The target is a bacterial 4,5-dioxygenase, or possibly one domain of it, with this sequence: MAINGFHAHVYFDEHTFSQAAALCQAAHQRFSIPMGHMHRKPVGPHPCWSCQLTLPRRLVGEVIPWLMASRNGLTVFVHGLSGDDLRDHTELVMWLGDSLPLDLSTFGLSP

Its site combines a strand available for backbone pairing with a neighboring, largely hydrophobic surface formed in part by a helix.

The starting design is a 73-residue minibinder: NSKDRVLLFVFQKGGDLVWYAFTKTPNGYRLAVGDAKSFREFLRAEGSLPLVDISDEEAIRIIREKVAEALAQ

In silico complex, binder last:
């Protein structure tokens, strides 16, 4: 399956909410990319609070380096979009900062 | 403690997994590269693998190249 773009999930907690919101808003404004909701609880496979950025194919090469330079200690999980959710979250991934354990049970994976 | 590190996992031609680990250093990044078999060795004994010191700008250039190559498949 071909990769058609990426999602970047900016992770945060109660102490880093403002920093994460600012990073996501800056990316949204700079690149005109979709910014999701600031989730104040774990959702889907994500082990902590997060906000999604959608990285279209044409912009991913500019957005990822910008995130590397701008994240200032925040963890960002980037994964490809291939049409296969399990593959996207296990085999098509990039971690900016320390990797975290994902909850893959939402994709039907048994430990 | 927690280090400023980038882990990039990319599928190469034929579906083989390649990983890149960029560990932040005072003057740039320390790069390690490997395949699925060598990732465990990297986690166990980082110093036993070939490591290359590169600048901030070179790390960004490499990341852009590998992302572009993955998208071109």
């Amino acid at each position: 399956m071909a990769i058609n773009g990426f999602h970047a999930h900016v992770y945060f907690d109660e102490h880093t909410f403002s920093q994460a919101a600012a990073l996501c808003q800056a990316a949204h404004q700079r690149f005109s990319i979709p910014m999701g909701h600031m989730h104040r609880k774990p959702v889907g496979p994500h082990p902590c609070w997060s906000c999604q950025l959608t990285l279209p194919r044409r912009l991913v090469g500019e957005v990822i380096p910008w995130l590397m330079a701008s994240r200032n200690g925040l963890t960002v999980f980037v994964h490809g979009l291939s049409g296969d959710d399990l593959r996207d979250h296990t085999e098509l991934v990039m971690w900016l900062g320390d990797s975290l354990p994902l909850d893959l049970s939402t994709f039907g994976l048994s430990p | 403690n927690s280090k400023d590190r980038v882990l990039l996992f990319v599928f190469q031609k034929g579906g083989d997994l390649v990983w890149y680990a960029f560990t932040k250093t005072p003057n740039g990044y320390r790069l390690a590269v490997g395949d699925a078999k060598s990732f465990r060795e990297f986690l166990r004994a980082e110093g036993s693998l070939p490591l290359v010191d590169i600048s901030d700008e070179e790390a960004i250039r490499i990341i852009r190249e590998k992302v572009a190559e993955a998208l071109a498949q």

The binder's first strand pairs with the target from Val93 to Gly97, while its second helix lies across target Phe6, Val60, Pro65 and Met68. All structures here are computer models, and the effects on binding are predicted from them rather than measured. Each design makes replacements in the parent sequence, the best binder so far.

The first design combines Ser2 to Met with Asp4 to Arg. Ser2 hydrogen-bonds to target Asp98, and Asp4 forms a salt bridge with target Arg71. Predicted engagement of the target wanes, and no reliable pose emerges. Methionine lacks serine's hydroxyl, and arginine probably repels Arg71.

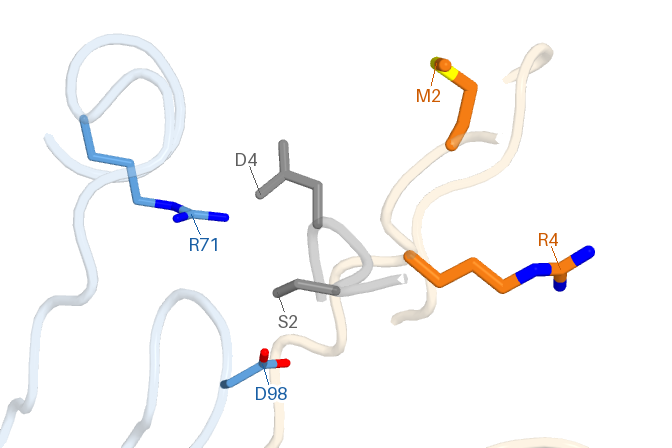
Asp4 to Arg and Ser2 to Met are overlaid on the parent pose near target Arg71 and Asp98, with old side chains gray, new ones orange and target residues blue. Only one of the repeated predictions is pictured each time, with dashes for its possible hydrogen bonds; a bond that most other predictions lack is treated as absent in the text.

Next come Asp4 to Gly, at the same salt bridge, and Leu71 to Glu. Leu71 rests against target Ile3, Phe6 and Arg57, and its backbone hydrogen-bonds to that arginine. What the pair does is reduce predicted binding. The pose is uncertain, and either the lost charge or the lost hydrophobic side chain could be responsible.

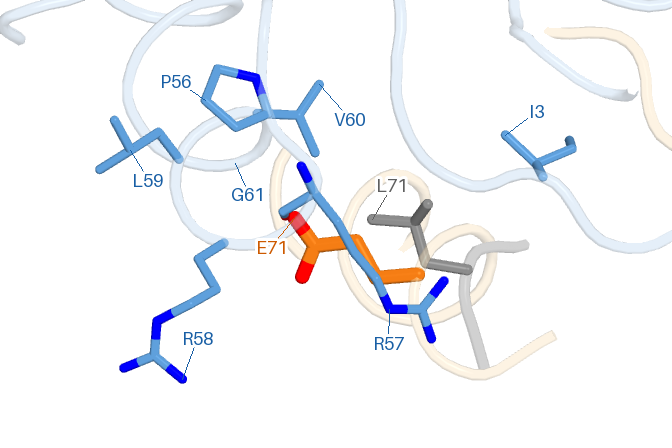
Leu71 to Glu is overlaid on the parent pose near target Ile3, Arg57 and Val60.

Leu71 to Gln changes that helix contact alone. Incorporating it is expected to reduce affinity. The model cannot place this binder reliably; an amide presumably suits target Ile3 and Phe6 less well than leucine does.

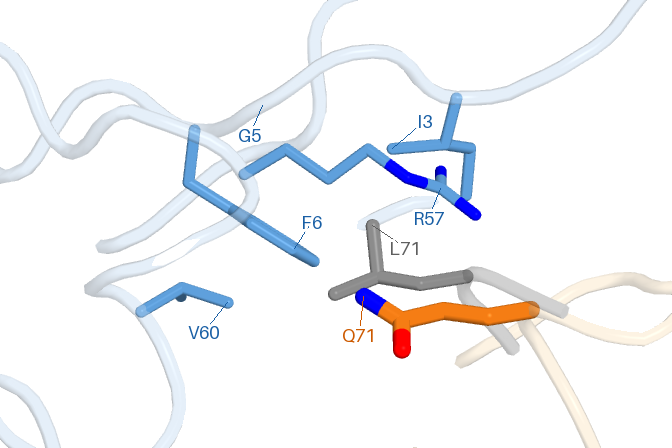
Leu71 to Gln is overlaid on the parent pose near target Ile3, Phe6 and Arg57.

Glu69 to Leu alters a second-helix residue with no lasting target contact. Once it is in the sequence, predicted affinity is lower. No dependable pose results, and the contacts offer no explanation.

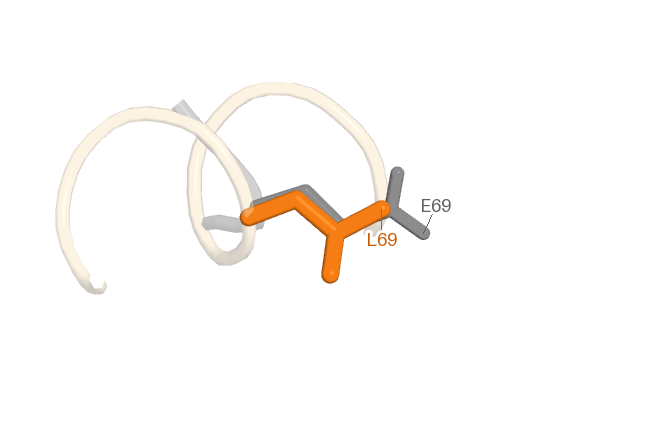
Glu69 to Leu is shown with no target residue close enough to draw.

Ala59 to Leu accompanies Arg64 to Lys. Ala59 has no regular partner, whereas Arg64 hydrogen-bonds to the backbone of target Gly61, forms a salt bridge with Glu62 and touches Pro65. Modelled engagement weakens, leaving the pose unresolved. Lysine keeps the charge but may miss arginine's hydrogen-bonding geometry, though Leu59 could also matter.

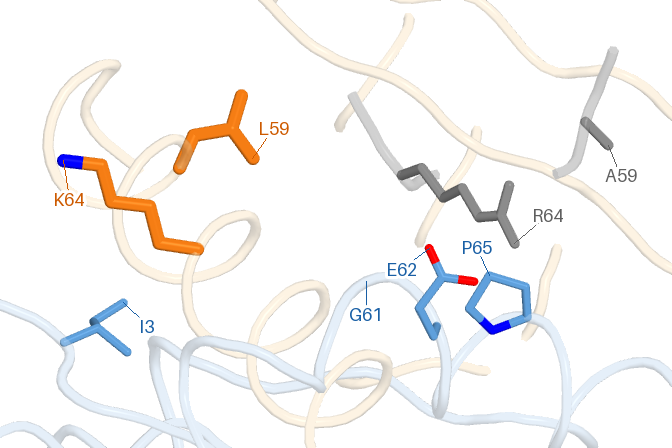
Arg64 to Lys and Ala59 to Leu are overlaid on the parent pose near target Gly61, Glu62 and Pro65.

Leu7 to Met changes a first-strand residue that meets target Trp95 through both backbone pairing and packing. What it does is boost predicted binding, and this design becomes the parent sequence. Met7 keeps only the backbone bond. Binder Val10 gains packing with target Leu92, as does binder Arg64 with target Gly61, while the Asp4 salt bridge disappears. The benefit may therefore be indirect.

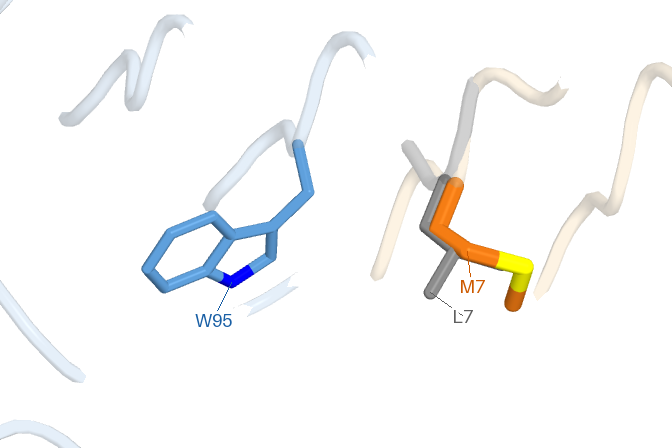
Leu7 to Met is shown beside target Trp95.

Ile60 to Thr is paired with Gln73 to Leu. Ile60 sits against target Pro65, and Gln73 grazes target Ala2. Incorporating both is predicted to reduce affinity sharply. There is no trustworthy pose, but smaller, polar threonine may cover the proline poorly.

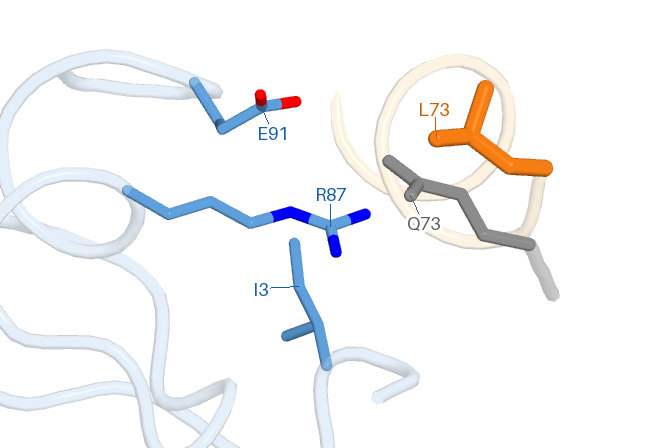
Gln73 to Leu is overlaid on the parent pose near target Ile3, Arg87 and Glu91.

Phe11 to Ser comes with Ile60 to Leu, again at the Pro65 contact. Phe11 lies against target Thr90 and Glu91, pairing with the latter's backbone. With both in place, computed affinity is much lower and the pose is uncertain. Losing the ring or reshaping the helix contact could each loosen the packing.

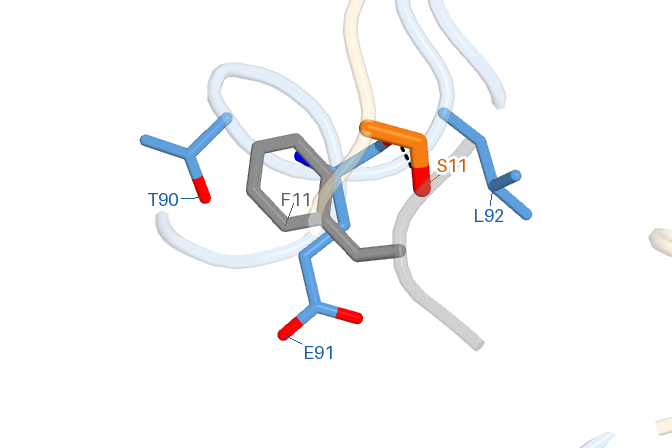
Phe11 to Ser is shown with target Thr90, Glu91 and Leu92.

Another design carries Leu8 to Pro and Arg64 to Tyr. Leu8 touches target Leu92 and Met94, while Arg64 engages target Gly61 and Glu62. Predicted engagement falls steeply, with no settled pose. Proline lacks a backbone NH and probably distorts the strand, and tyrosine cannot form the salt bridge.

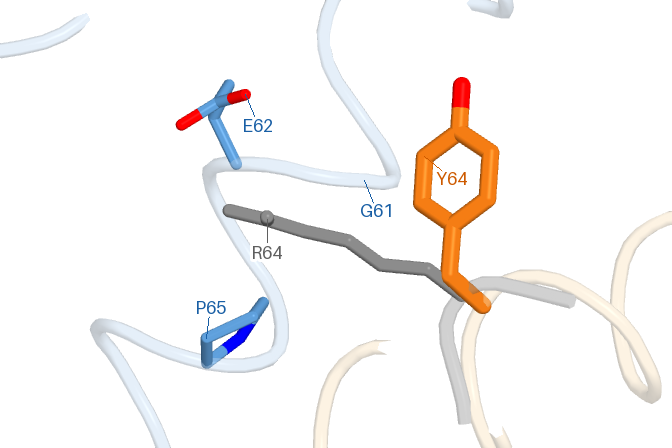
Arg64 to Tyr is overlaid on the parent pose near target Gly61, Glu62 and Pro65.

Phe9 to Ala is combined with Phe39 to Gln. Phe9 pairs with the backbone of target Val93 and leans on Val93 and Trp95; Phe39, in the first helix, has no consistent contact. What these replacements do is boost predicted binding greatly, and both enter the parent sequence. The pose shifts: Ala9 meets target Met94, Gln39 hydrogen-bonds to target Trp95 and Ser99, and binder Val6 takes over from Arg5 in pairing with target Gly97. Reduced crowding and the new polar bonds may both contribute.

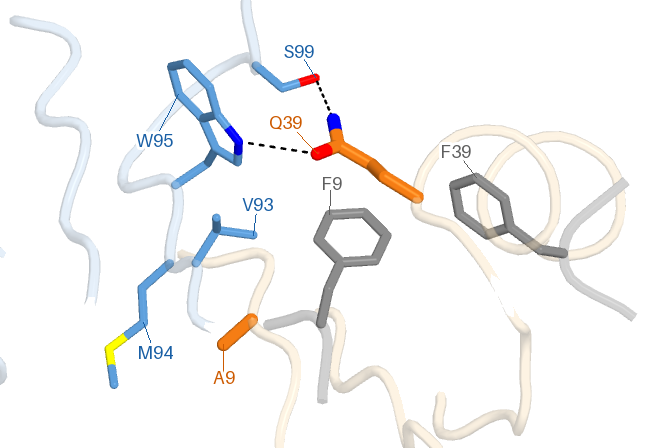
Phe9 to Ala and Phe39 to Gln are shown with target Val93, Met94, Trp95 and Ser99.

Leu8 to Glu and Leu17 to Lys follow. Leu8 now pairs with the backbone of target Trp95, and Leu17, in the second strand, touches target Glu91. Incorporating them is expected to cut affinity substantially, and the binder cannot be placed reliably. Lysine might attract Glu91, but burying charge along the paired strand could cost more.

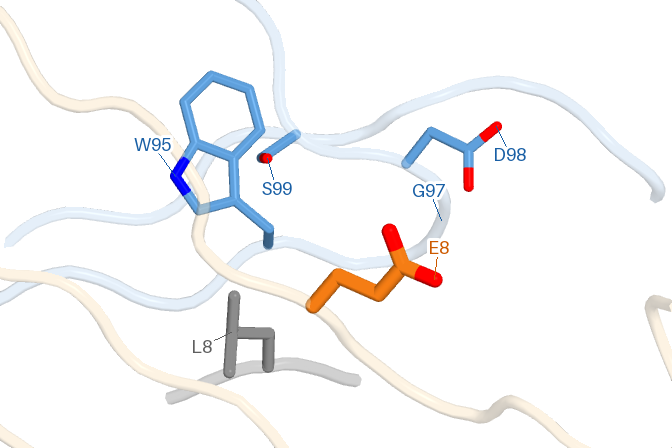
Leu8 to Glu is overlaid on the parent pose near target Trp95, Gly97, Asp98 and Ser99.

Leu71 to Tyr returns to the contact with target Ile3, Phe6 and Arg57. Once tyrosine is present, predicted affinity is far lower. The ring also reaches target Gly5 and Val60, but the backbone bond to Arg57 goes and the strand pairing rearranges. Its bulk may displace the helix end, so touching more residues need not mean fitting better.

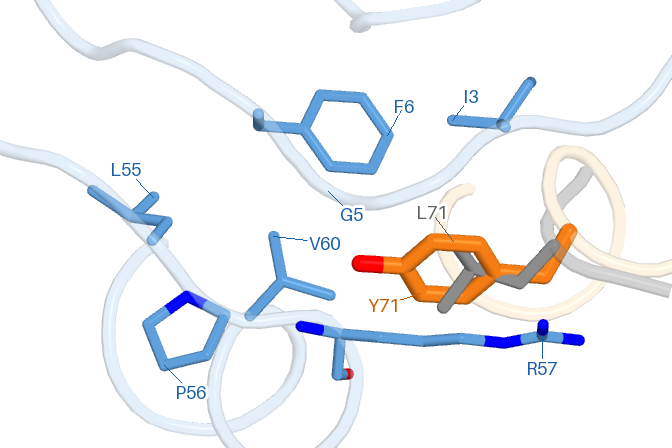
Leu71 to Tyr is shown with target Ile3, Gly5, Phe6, Arg57 and Val60.

Leu17 to Pro and Trp19 to Tyr alter second-strand residues resting on target Glu91 and Val93, respectively. Computed engagement drops markedly. Neither new residue holds a contact, and the first strand's pairing rearranges. Proline may disturb the sheet, while tyrosine may lack tryptophan's reach.

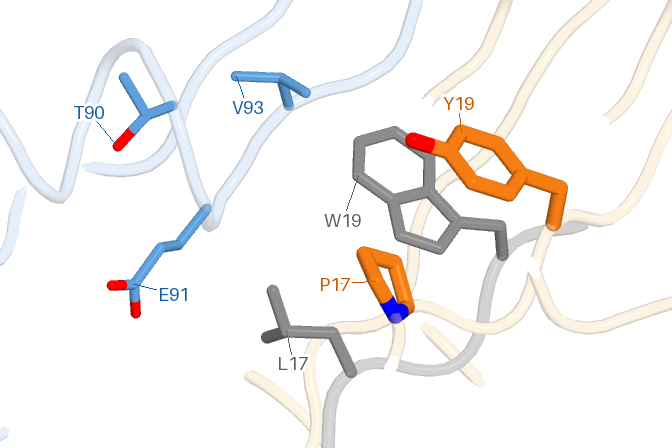
Trp19 to Tyr and Leu17 to Pro are shown with target Thr90, Glu91 and Val93.

Met7 to Leu restores the starting residue where methionine now touches target Met68, Met94 and Leu96. Its effect is to boost predicted binding, so the parent sequence takes leucine back. Leu7 pairs with and lies against target Trp95. Binder Asp4 and Arg5 regain target Arg71 and Gly97, respectively, as the backbone bonds of binder Val6 and Leu8 give way. The preference at position 7 apparently depends on positions 9 and 39, which have changed since the earlier comparison.

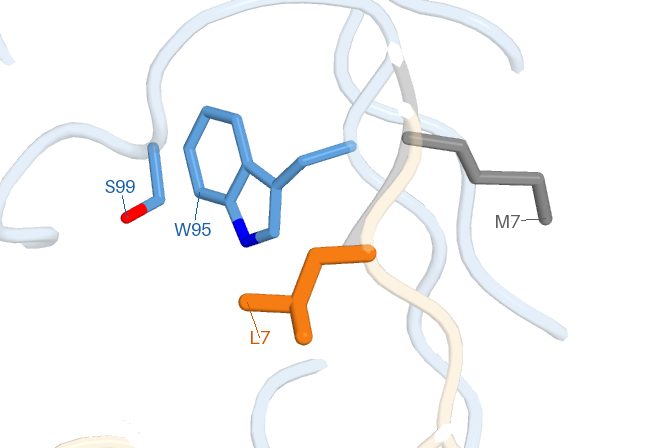
Met7 to Leu is shown near target Trp95 and Ser99, with the old binder overlaid on the new pose.

Val67 to Leu and Ala70 to Ile both lie in the second helix. Val67 contacts target Phe6 and Val60, and Ala70 brushes target Ile3. Incorporating the pair is predicted to boost affinity, and both are carried forward. Leu67 meets target Phe6 and Ile64, Ile70 skims target Ile3, Phe6 and Leu92, and binder Ile60 gains target Met68. Together the larger side chains probably fill this hydrophobic surface better.

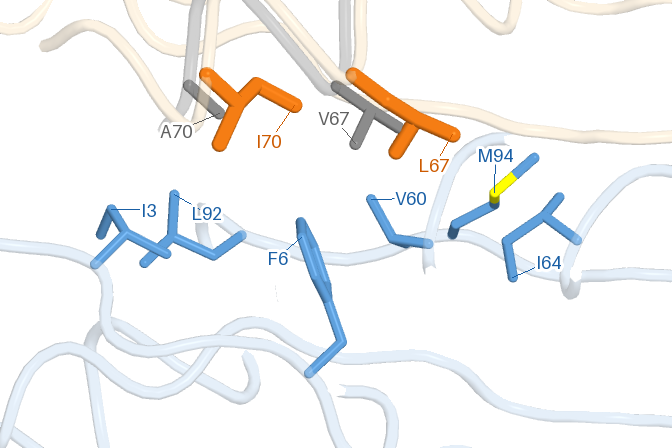
Val67 to Leu and Ala70 to Ile are shown with target Ile3, Phe6, Val60, Ile64 and Leu92.

Ala9 to Phe puts the ring back on a residue now paired with the backbone of target Val93. With it in the sequence, expected affinity is lower. Phe9 only grazes Val93, and despite gains elsewhere, the Asp4 salt bridge goes and binder Val6 and Ile63 lose target Met94. This supports a benefit from alanine itself, perhaps by letting the strands approach closely.

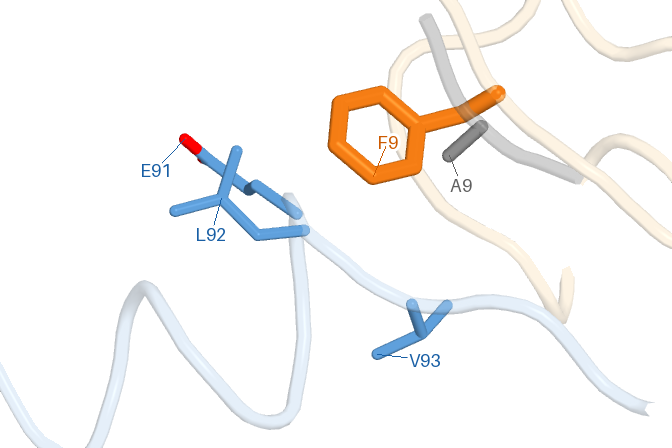
Ala9 to Phe is shown with target Glu91, Leu92 and Val93.

Ile70 to Phe enlarges a residue in light contact with target Ile3, Phe6 and Leu92. Predicted engagement wanes. The ring settles against Phe6 and Leu92, but target Met94 loses binder Ile63 and gains Leu67, suggesting a less favorable seating of the helix.

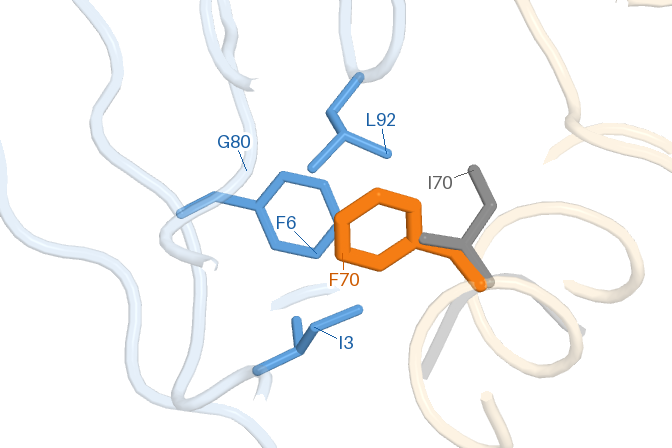
Ile70 to Phe is shown with target Ile3, Phe6 and Leu92.

Leu7 to His changes the side chain lying on target Trp95. What it does is reduce modelled binding. The backbone bond survives, but the packing disappears and binder Ile63 loses target Met94. Polar histidine is probably a poorer partner for the indole here.

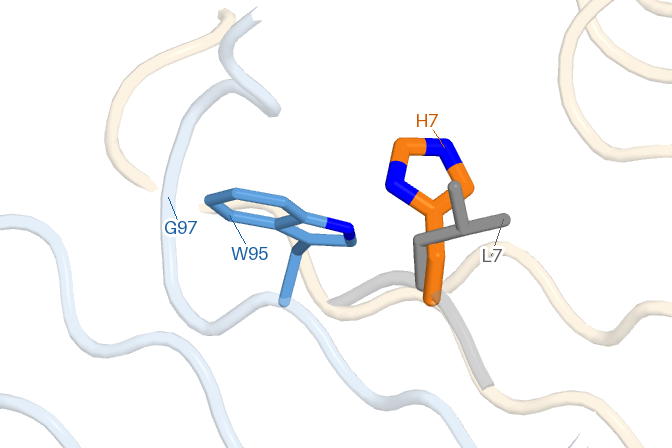
Leu7 to His is shown with target Trp95 and Gly97.

Leu71 to Lys again changes the residue facing target Ile3, Phe6 and Arg57. Incorporating it is expected to reduce affinity. Only packing with Arg57 remains, plausibly because a positive charge suits neither the hydrophobic patch nor the neighboring arginine.

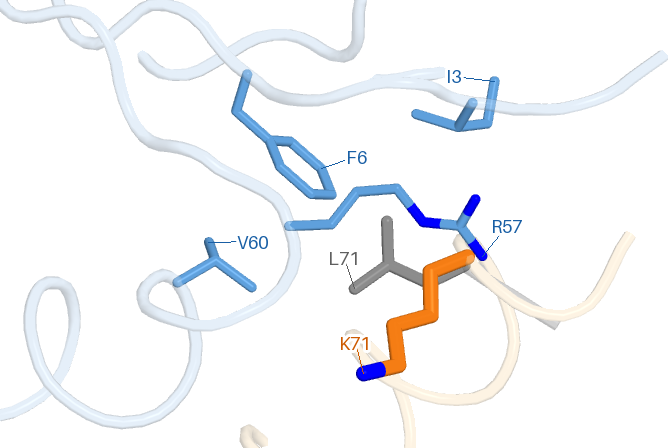
Leu71 to Lys is shown with target Ile3, Phe6, Arg57 and Val60.

The best design overall carries Phe9 to Ala, Phe39 to Gln, Val67 to Leu and Ala70 to Ile. Its interface is confidently modelled, and it is predicted to bind far better than the start. Its sequence is: NSKDRVLLAVFQKGGDLVWYAFTKTPNGYRLAVGDAKSQREFLRAEGSLPLVDISDEEAIRIIREKLAEILAQ

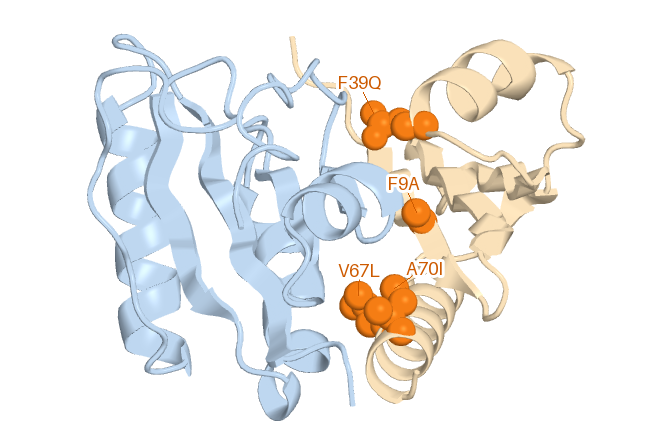
The final complex shows the target in pale blue and the binder in pale orange, with side chains that differ from the start as orange spheres.

The predictions favor a binder strand whose positions 5, 7 and 9 pair with target Gly97, Trp95 and Val93, with hydrophobic side chains at 6 to 8 and a small one at 9. Around it, the best design places Asp4 against target Arg71, Gln39 against target Trp95 and Ser99, and Phe11, Leu17 and Trp19 over target Glu91 and Val93, although these binder positions are only ever changed alongside another.

On the second helix, the predictions favor aliphatic side chains at 60, 63, 67, 70 and 71, with arginine retained at 64. Leucine at 71 outperforms polar, charged and aromatic alternatives. They argue against aromatic bulk at 9 or 70, histidine at 7 and leucine at 69, and, less directly, against proline or charge at strand positions 8 and 17.